The target is a pyrroline-5-carboxylate reductase family protein from Exiguobacterium.

Target sequence: MNILMVGAGSMSESLVRGWLASGVSPEQITMTNRSDRTRLTALQAELGVQIVDEEDVNAYDIVVLAMQPDGVIPYVQSKTWSTPLLVSVAAHIEPSEIEEASGLPAVCAMPNTPVAYRSGMTGLWFGPETDDTVRETATALFERVGRTAVTYAKTMSAFM

Starting binder sequence: HLTEKELKEFALYKVFIIIQYLDEMIENKEEGKEKAKEALEEIKGLVPKEIIELLDKIEKVVLKDEVDKDEYNRLNYELADAIRKFLQ

Structure prediction before any mutation:
């Protein structure tokens, strides 16, 4: 199982630390960031993970979108997608938006930084194109770093 | 009108939003403070009182100059249990 982490902010780092502590091998994790190469190099040196400048998103089993919320859909639209499960940890993004932009099943996850110590609590919002296998895969991934709860915010527009 | 299920889904989503704001306050005490307070008011009456009390306790922990990581982690585990009960 190979993971591409797109974005290298606090949440991305916390998840990577938690997954490594859970027994995921550093060779299974590749990180990329648009502009902060110094941060990527520092994380590679400390954690032993891989880093990449020009990623082939279809070389991975899971792509985790950990950039700022307004960058998520533009990033997805900039790629041609065929194989990975898409997981967004960015706030305020619905999984159906990612599914429409990519043509792939998508999950939106809402972790907190205690995932770094495997003490996290992650809300999981499954896209309508997900099947049982995809849902089990995403759940298992975040249960490595804490507890999960399925959430379904279909009615958020009614509150806005 | 929202159904009981839809209100529960809204409330749960807001709980996770509050968790994220409180987590961000570890690094920047003021950035998420008003947003977390507003979201807490939105969910009163929609979630068990235990969840509100745990979120309030977590807020107090993250507002301290030195955050007690063991207490923060313990309260988050208790909150996860309370959320699981709410989902049943």
């Amino acid at each position: 199982m190979n993971i591409l982490m797109v974005g290298a902010g606090s949440m991305s780092e916390s998840l990577v630390r938690g997954w490594l502590a859970s027994g995921v091998s550093p060779e299974q994790i590749t990180m990329t960031n648009r502009s902060d190469r110094t941060r990527l190099t520092a994380l590679q040196a400390e954690l032993g993970v891989q880093i990449v400048d020009e990623e082939d998103v279809n070389a991975y089993d899971i792509v985790v979108l950990a950039m700022q919320p307004d960058g998520v859909i533009p990033y997805v639209q900039s790629k041609t997608w065929s194989t990975p499960l898409l997981v967004s940890v960015a706030a305020h993004i619905e999984p159906s938006e990612i599914e429409e932009a990519s043509g792939l099943p998508a999950v939106c996850a809402m972790p907190n930084t205690p995932v770094a110590y495997r003490s996290g609590m992650t809300g999981l919002w499954f896209g309508p194109e997900t099947d049982d296998t995809v849902r089990e895969t995403a759940t298992a991934l975040f249960e490595r770093v804490g507890r999960t709860a399925v959430t379904y915010a279909k009615t958020m527009s009614a509150f806005m | 009108h929202l159904t009981e299920k839809e209100l529960k889904e809204f409330a749960l989503y807001k709980v996770f939003i509050i968790i994220q704001y409180l987590d961000e306050m570890i690094e920047n005490k003021e950035e998420g403070k008003e947003k977390a307070k507003e979201a807490l008011e939105e969910i009163k009456g929609l979630v068990p009182k235990e969840i509100i009390e745990l979120l309030d306790k977590i807020e107090k922990v993250v507002l301290k100059d030195e955050v007690d990581k063991d207490e923060y982690n313990r309260l988050n585990y208790e909150l996860a249990d309370a959320i699981r009960k709410f989902l049943q």

All structures and binding outcomes here are computational estimates, and none has been measured.

The first step mutates the starting binder, our initial reference, changing glutamine 20 to leucine and tyrosine 77 to phenylalanine. The original residues rest against the target's Met110 and Ser119, respectively. For binding, the pair is predicted to be harmful. Leu20 touches target Ala91 and Met110, while Phe77 only grazes Pro114 and Ser119. Looser packing at position 77 may contribute, but the two effects cannot be separated.

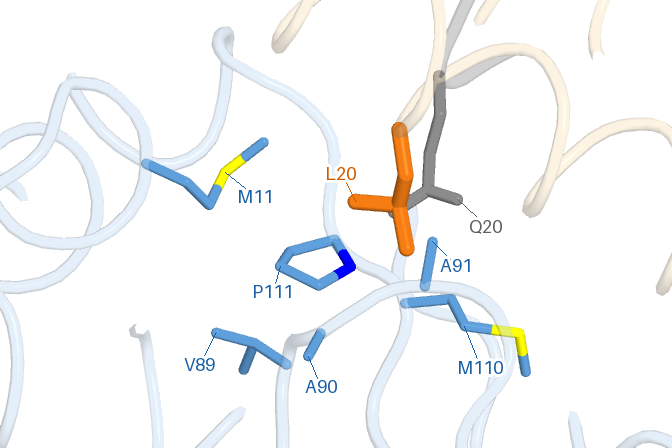
Glutamine 20 to leucine, with the old side chain gray, the new one orange, and target residues, including Ala91 and Met110, blue. Throughout, dashed lines are the polar contacts of just the one model drawn; the text counts only contacts that most of the models share.

Next come phenylalanine 10 to tyrosine and aspartate 81 to glutamate. Phe10 lies against target Met156 and Phe159, and Asp81 forms a salt bridge with target Arg147. This variant roughly matches the reference in predicted binding and is not kept. Tyr10 retains only Met156, and Glu81 has no lasting contact, suggesting that the lost interactions are dispensable at this stage.

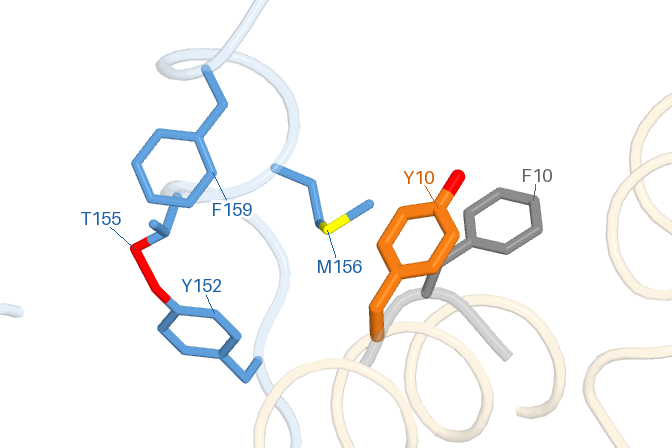
Phenylalanine 10 to tyrosine, beside target Met156 and Phe159.

Now we change glutamate 9 to arginine and arginine 84 to leucine. Glu9 touches target Tyr152, while Arg84 sits near another positive charge, target Arg147. The combination is predicted to be highly favorable and becomes the reference. Arg9 contacts target Val150 and Tyr152 and hydrogen bonds to the Val150 backbone, while Leu84 settles against target Met121. The binder also gains packing from Ile17 to target His92 and a backbone hydrogen bond between Tyr77 and target Arg147. Trading charge repulsion for hydrophobic contact plausibly helps, although neither mutation is tested alone.

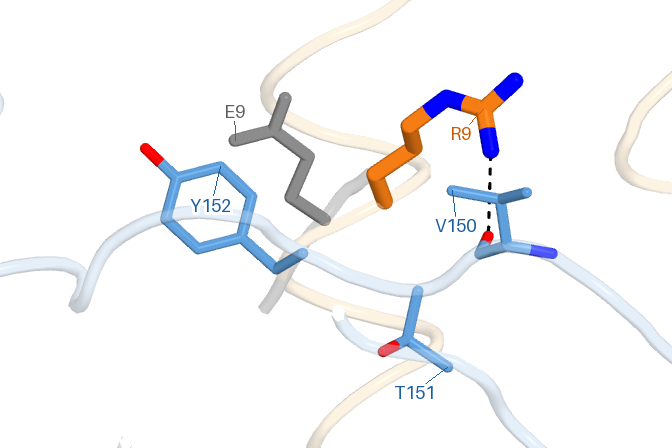
Glutamate 9 to arginine, beside target Val150, Thr151 and Tyr152.

Consider phenylalanine 16 to tyrosine. The original ring nestles among target Met110, Met121, Thr122, Gly123, Ala149 and Thr151. With this mutation, the binder is expected to bind much less tightly. Tyr16 keeps those neighbors, but binder Asn76 and Tyr77 lose their hydrogen bonds to target Asn112 and Arg147. The added hydroxyl probably fits poorly against this largely nonpolar patch of sheet.

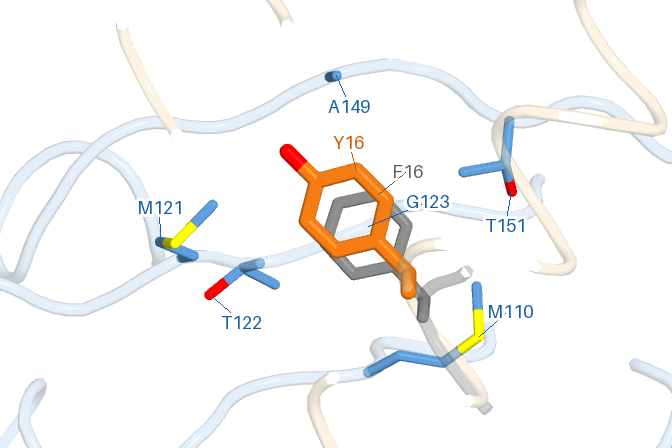
Phenylalanine 16 to tyrosine, among target Met110, Met121, Gly123 and Ala149.

The next step changes isoleucine 19 to glutamine, at a position touching target Asn112. The modelled effect on binding is beneficial, and this becomes the reference. Gln19 still meets Asn112 and adds a hydrogen bond to the target's Met121 backbone. Elsewhere, binder Arg9 gains a backbone hydrogen bond with target Thr151, while binder Leu12 loses its packing there. An amide likely suits position 19 because it can satisfy polar groups that isoleucine only covers.

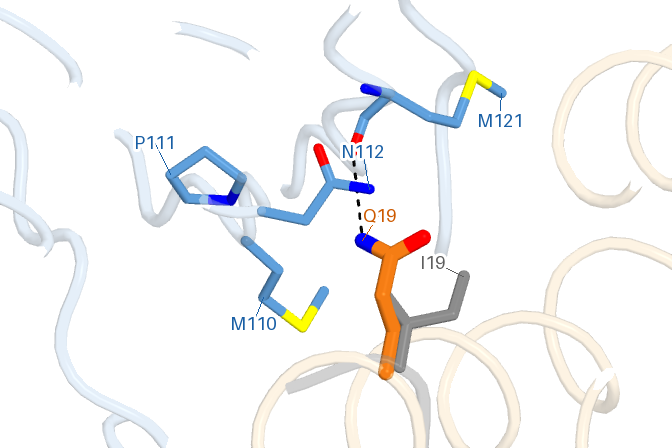
Isoleucine 19 to glutamine, near target Asn112 and Met121.

We then pair glutamine 20 to asparagine with isoleucine 26 to leucine. Gln20 contacts target Met110 and hydrogen bonds to the Val89 backbone, while Ile26 brushes target Thr113. This binder outperforms the reference in predicted binding, so both mutations carry forward. Asn20 only skims target Ala91, and Leu26 remains marginal at Thr113. These contacts do not explain the gain.

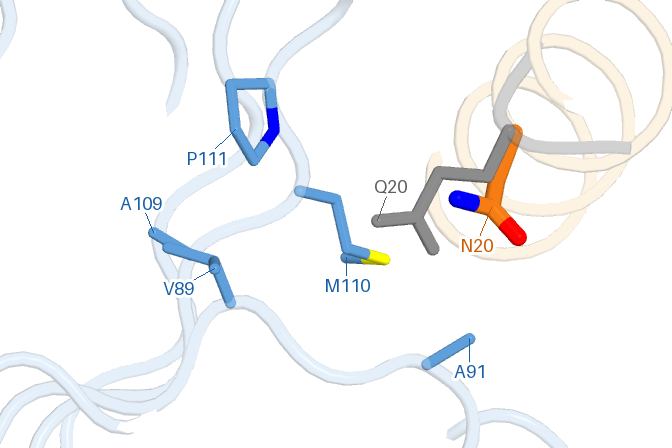
Glutamine 20 to asparagine, near target Val89, Ala91 and Met110.

Take glutamine 19 to arginine. In the reference, Gln19 hydrogen bonds to target Asn112 and the Met121 backbone. The mutation is computed to be unfavorable for binding. Arg19 bonds to the backbones of target Met110 and Met121, but the Asn112 hydrogen bond disappears, as do the backbone bonds linking binder Arg9 and Tyr13 with target Thr151. Accommodating the longer, charged side chain may disturb the rest of the helix.

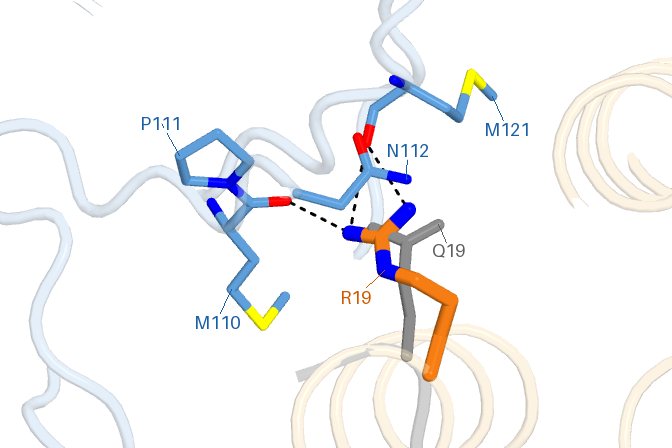
Glutamine 19 to arginine, near target Met110, Asn112 and Met121.

Another step combines leucine 12 to glutamate and leucine 26 to tryptophan. These leucines lightly touch target Thr151 and Thr113, respectively. In the model, the variant appears to bind far less tightly. Glu12 still grazes Thr151, Trp26 finds no steady partner, and the binder shifts, losing contacts through Arg9 and Phe10. Added charge or bulk can evidently matter even at the rim, though either could be responsible.

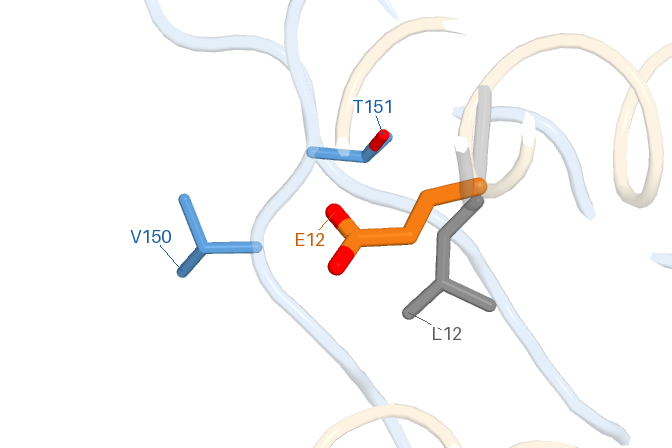
Leucine 12 to glutamate, beside target Val150 and Thr151.

Next are leucine 7 to isoleucine and tyrosine 21 to asparagine. Leu7 has no persistent target contact, whereas Tyr21 leans on target His92. For predicted binding, the pair is very harmful. The binder can no longer be placed reliably, so new contacts cannot be assigned. Losing the ring against His92 is one possible cause, and a less stable helix is another.

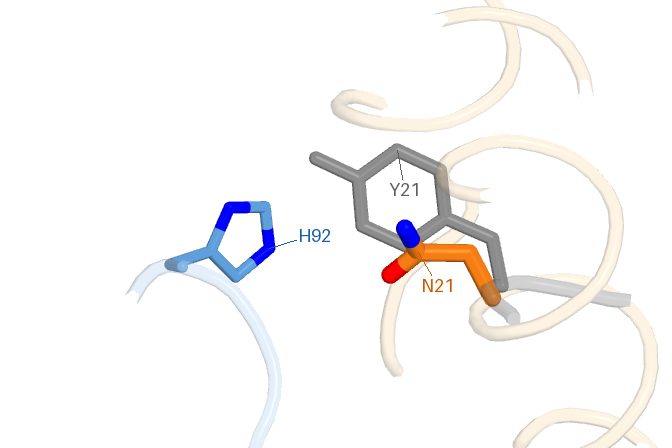
Tyrosine 21 to asparagine near target His92, with the variant overlaid on the earlier design's pose.

Now consider leucine 84 to isoleucine. Leu84 fits against target Met121 and Arg147. The mutation is predicted to be strongly unfavorable, leaving no trustworthy bound arrangement. Since the two side chains are isomers, shape is the likely issue: isoleucine branches closer to the backbone, which may suit neither the helix nor the opposing surface.

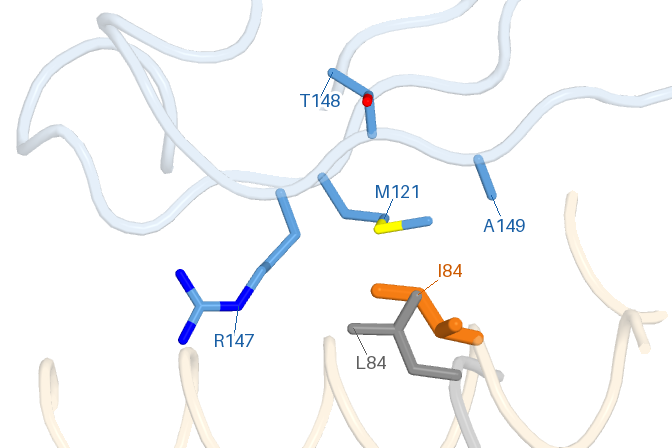
Leucine 84 to isoleucine, beside target Met121 and Arg147.

We turn to glutamine 19 to leucine, replacing the amide that bonds to target Asn112 and the Met121 backbone. With leucine, the binder is expected to hold the target much less tightly. Leu19 makes no stable contact, and binder Phe10 loses target Ala153. The likely cost is that a hydrocarbon side chain cannot supply glutamine's hydrogen bonds.

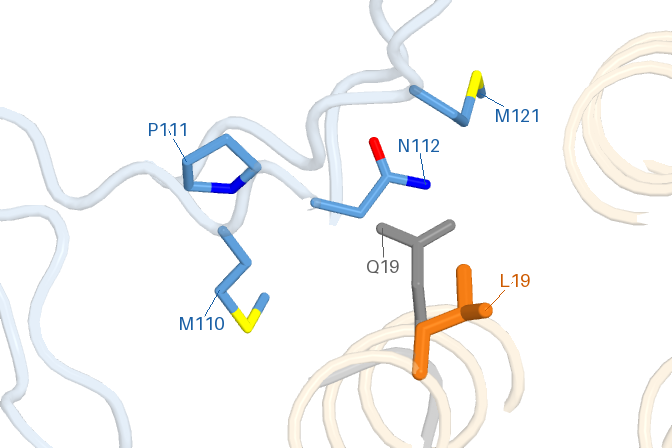
Glutamine 19 to leucine, near target Asn112 and Met121.

The following step couples glutamine 19 to leucine with leucine 46 to glutamate. Gln19 engages target Asn112 and Met121, while Leu46 lies in a binder loop without steady target contact. The computed effect on binding is harmful, though less so than with Leu19 alone. Neither new residue engages the target. Binder Arg9 gains contacts with target Thr151 and Tyr152, and binder Tyr21 loses target His92. The missing amide probably still hurts, and how Glu46 might soften that loss is unclear.

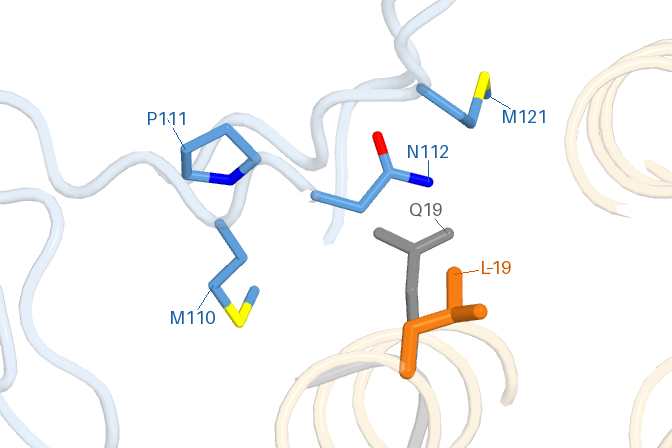
Glutamine 19 to leucine, with target Met110, Pro111, Asn112 and Met121.

Changing glutamine 19 to isoleucine puts the starting residue back where the amide meets target Asn112 and Met121. This binder underperforms the reference in predicted binding. Ile19 touches Asn112 but makes neither hydrogen bond. Together, the variants at this position suggest a preference for a neutral, polar side chain of glutamine's size.

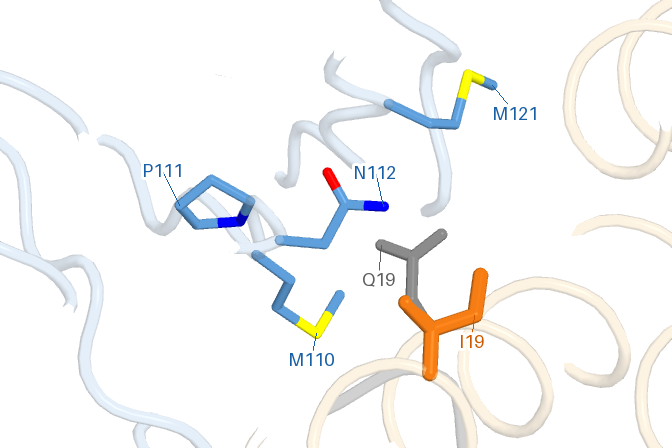
Glutamine 19 to isoleucine, near target Asn112 and Met121.

Now take leucine 12 to lysine and phenylalanine 16 to leucine. Leu12 grazes target Thr151, and Phe16 covers the target patch around Met110, Met121 and Ala149. The pair is modelled as highly unfavorable for binding. Lys12 hydrogen bonds to the target's Val150 backbone, but Leu16 retains only Met121, and the binder changes position. Losing the broad aromatic ring is a plausible cause, although lysine may contribute.

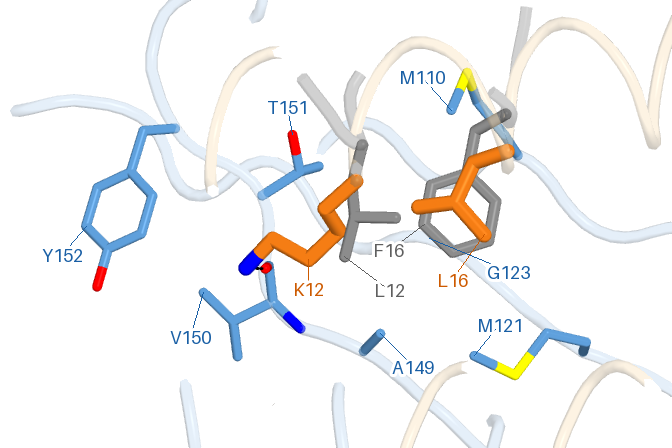
Phenylalanine 16 to leucine and leucine 12 to lysine, near target Met110, Met121, Val150 and Thr151.

We next change leucine 7 to valine and isoleucine 17 to valine. Only Ile17 has a steady target partner, His92. With both valines, the binder is predicted to bind less tightly. Val17 still reaches His92 and Val7 stays unengaged, but binder Arg9 and Tyr13 lose their backbone hydrogen bonds with target Thr151. Valine's weaker tendency to form helices may unsettle this segment.

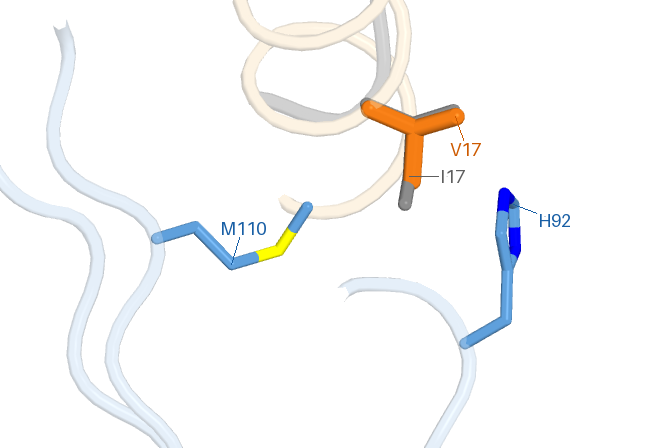
Isoleucine 17 to valine, beside target His92 and Met110.

Consider aspartate 81 to serine with leucine 84 to asparagine. Asp81 pairs with the charge of target Arg147, and Leu84 contacts target Met121 and Arg147. For binding, the change is predicted to be severely harmful. Ser81 offers Arg147 a hydrogen bond in place of the salt bridge, and Asn84 scarcely reaches either partner. Because an earlier variant tolerates losing the salt bridge, reduced hydrophobic packing at position 84 seems the likelier cause.

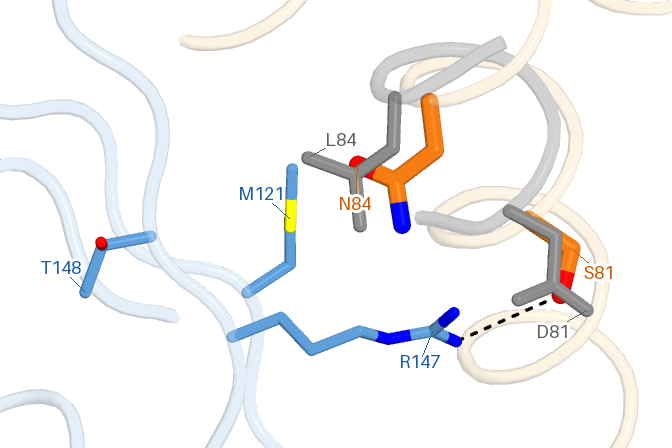
Leucine 84 to asparagine and aspartate 81 to serine, near target Met121 and Arg147.

This step changes glutamate 6 to phenylalanine and tyrosine 77 to aspartate. Glu6 brushes target Tyr152, while Tyr77 lies against target Arg147 and shares a backbone hydrogen bond with it. The combination is computed to be unfavorable for binding. Phe6 packs against Tyr152, and Asp77 keeps the backbone bond and adds a salt bridge to Arg147. However, binder Arg9 and Phe10 lose target Val150 and Ala153, respectively, which may outweigh the additions.

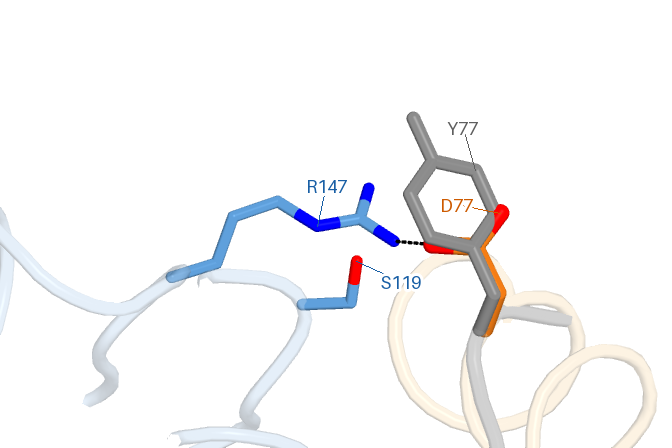
Tyrosine 77 to aspartate, near target Ser119 and Arg147.

The best design overall carries glutamate 9 to arginine, isoleucine 19 to glutamine, glutamine 20 to asparagine, isoleucine 26 to leucine and arginine 84 to leucine. Its interface is confidently modelled, and its predicted binding is far better than that of the starting design.

Final binder sequence: HLTEKELKRFALYKVFIIQNYLDEMLENKEEGKEKAKEALEEIKGLVPKEIIELLDKIEKVVLKDEVDKDEYNRLNYELADAILKFLQ

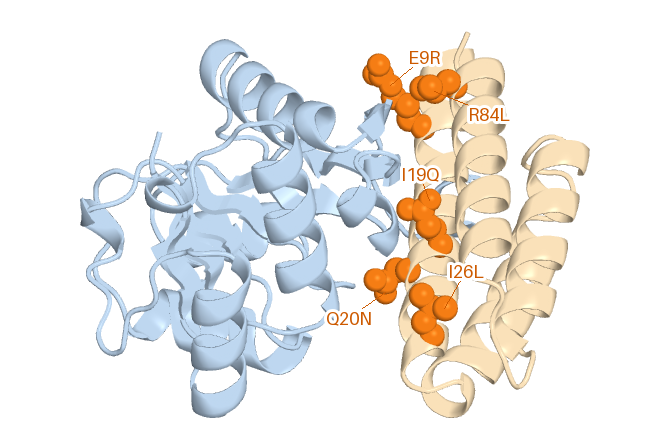
The final complex, with the target pale blue, the binder pale orange, and side chains that differ from the start as orange spheres.

The predictions favor a binder whose first and fourth helices cover the target's hydrophobic strands and satisfy the polar groups beside them. On the first helix, they favor phenylalanine at 16 against target Met110 and Met121, and glutamine at 19 for hydrogen bonds to target Asn112 and the Met121 backbone. Binder Arg9, Phe10 and Tyr13 lay long or aromatic side chains along target Val150 to Ala153. Binder Ile17 and Tyr21 meet target His92, and Asp23 hydrogen bonds to target Thr113. On the fourth helix, nonpolar Ala80, Ile83 and Leu84 cover target Met121, Asn76 bonds to target Asn112, and Tyr77 and Asp81 engage target Arg147.

The predictions argue against a ring hydroxyl at binder position 16, aliphatic residues or arginine at 19, and isoleucine at 84. Less directly, the paired mutations discourage shrinking residue 16, putting a positive or small polar side chain at 84, and removing the ring at 21. They also caution against adding a local contact at the expense of those along the target's Val150 to Ala153 stretch.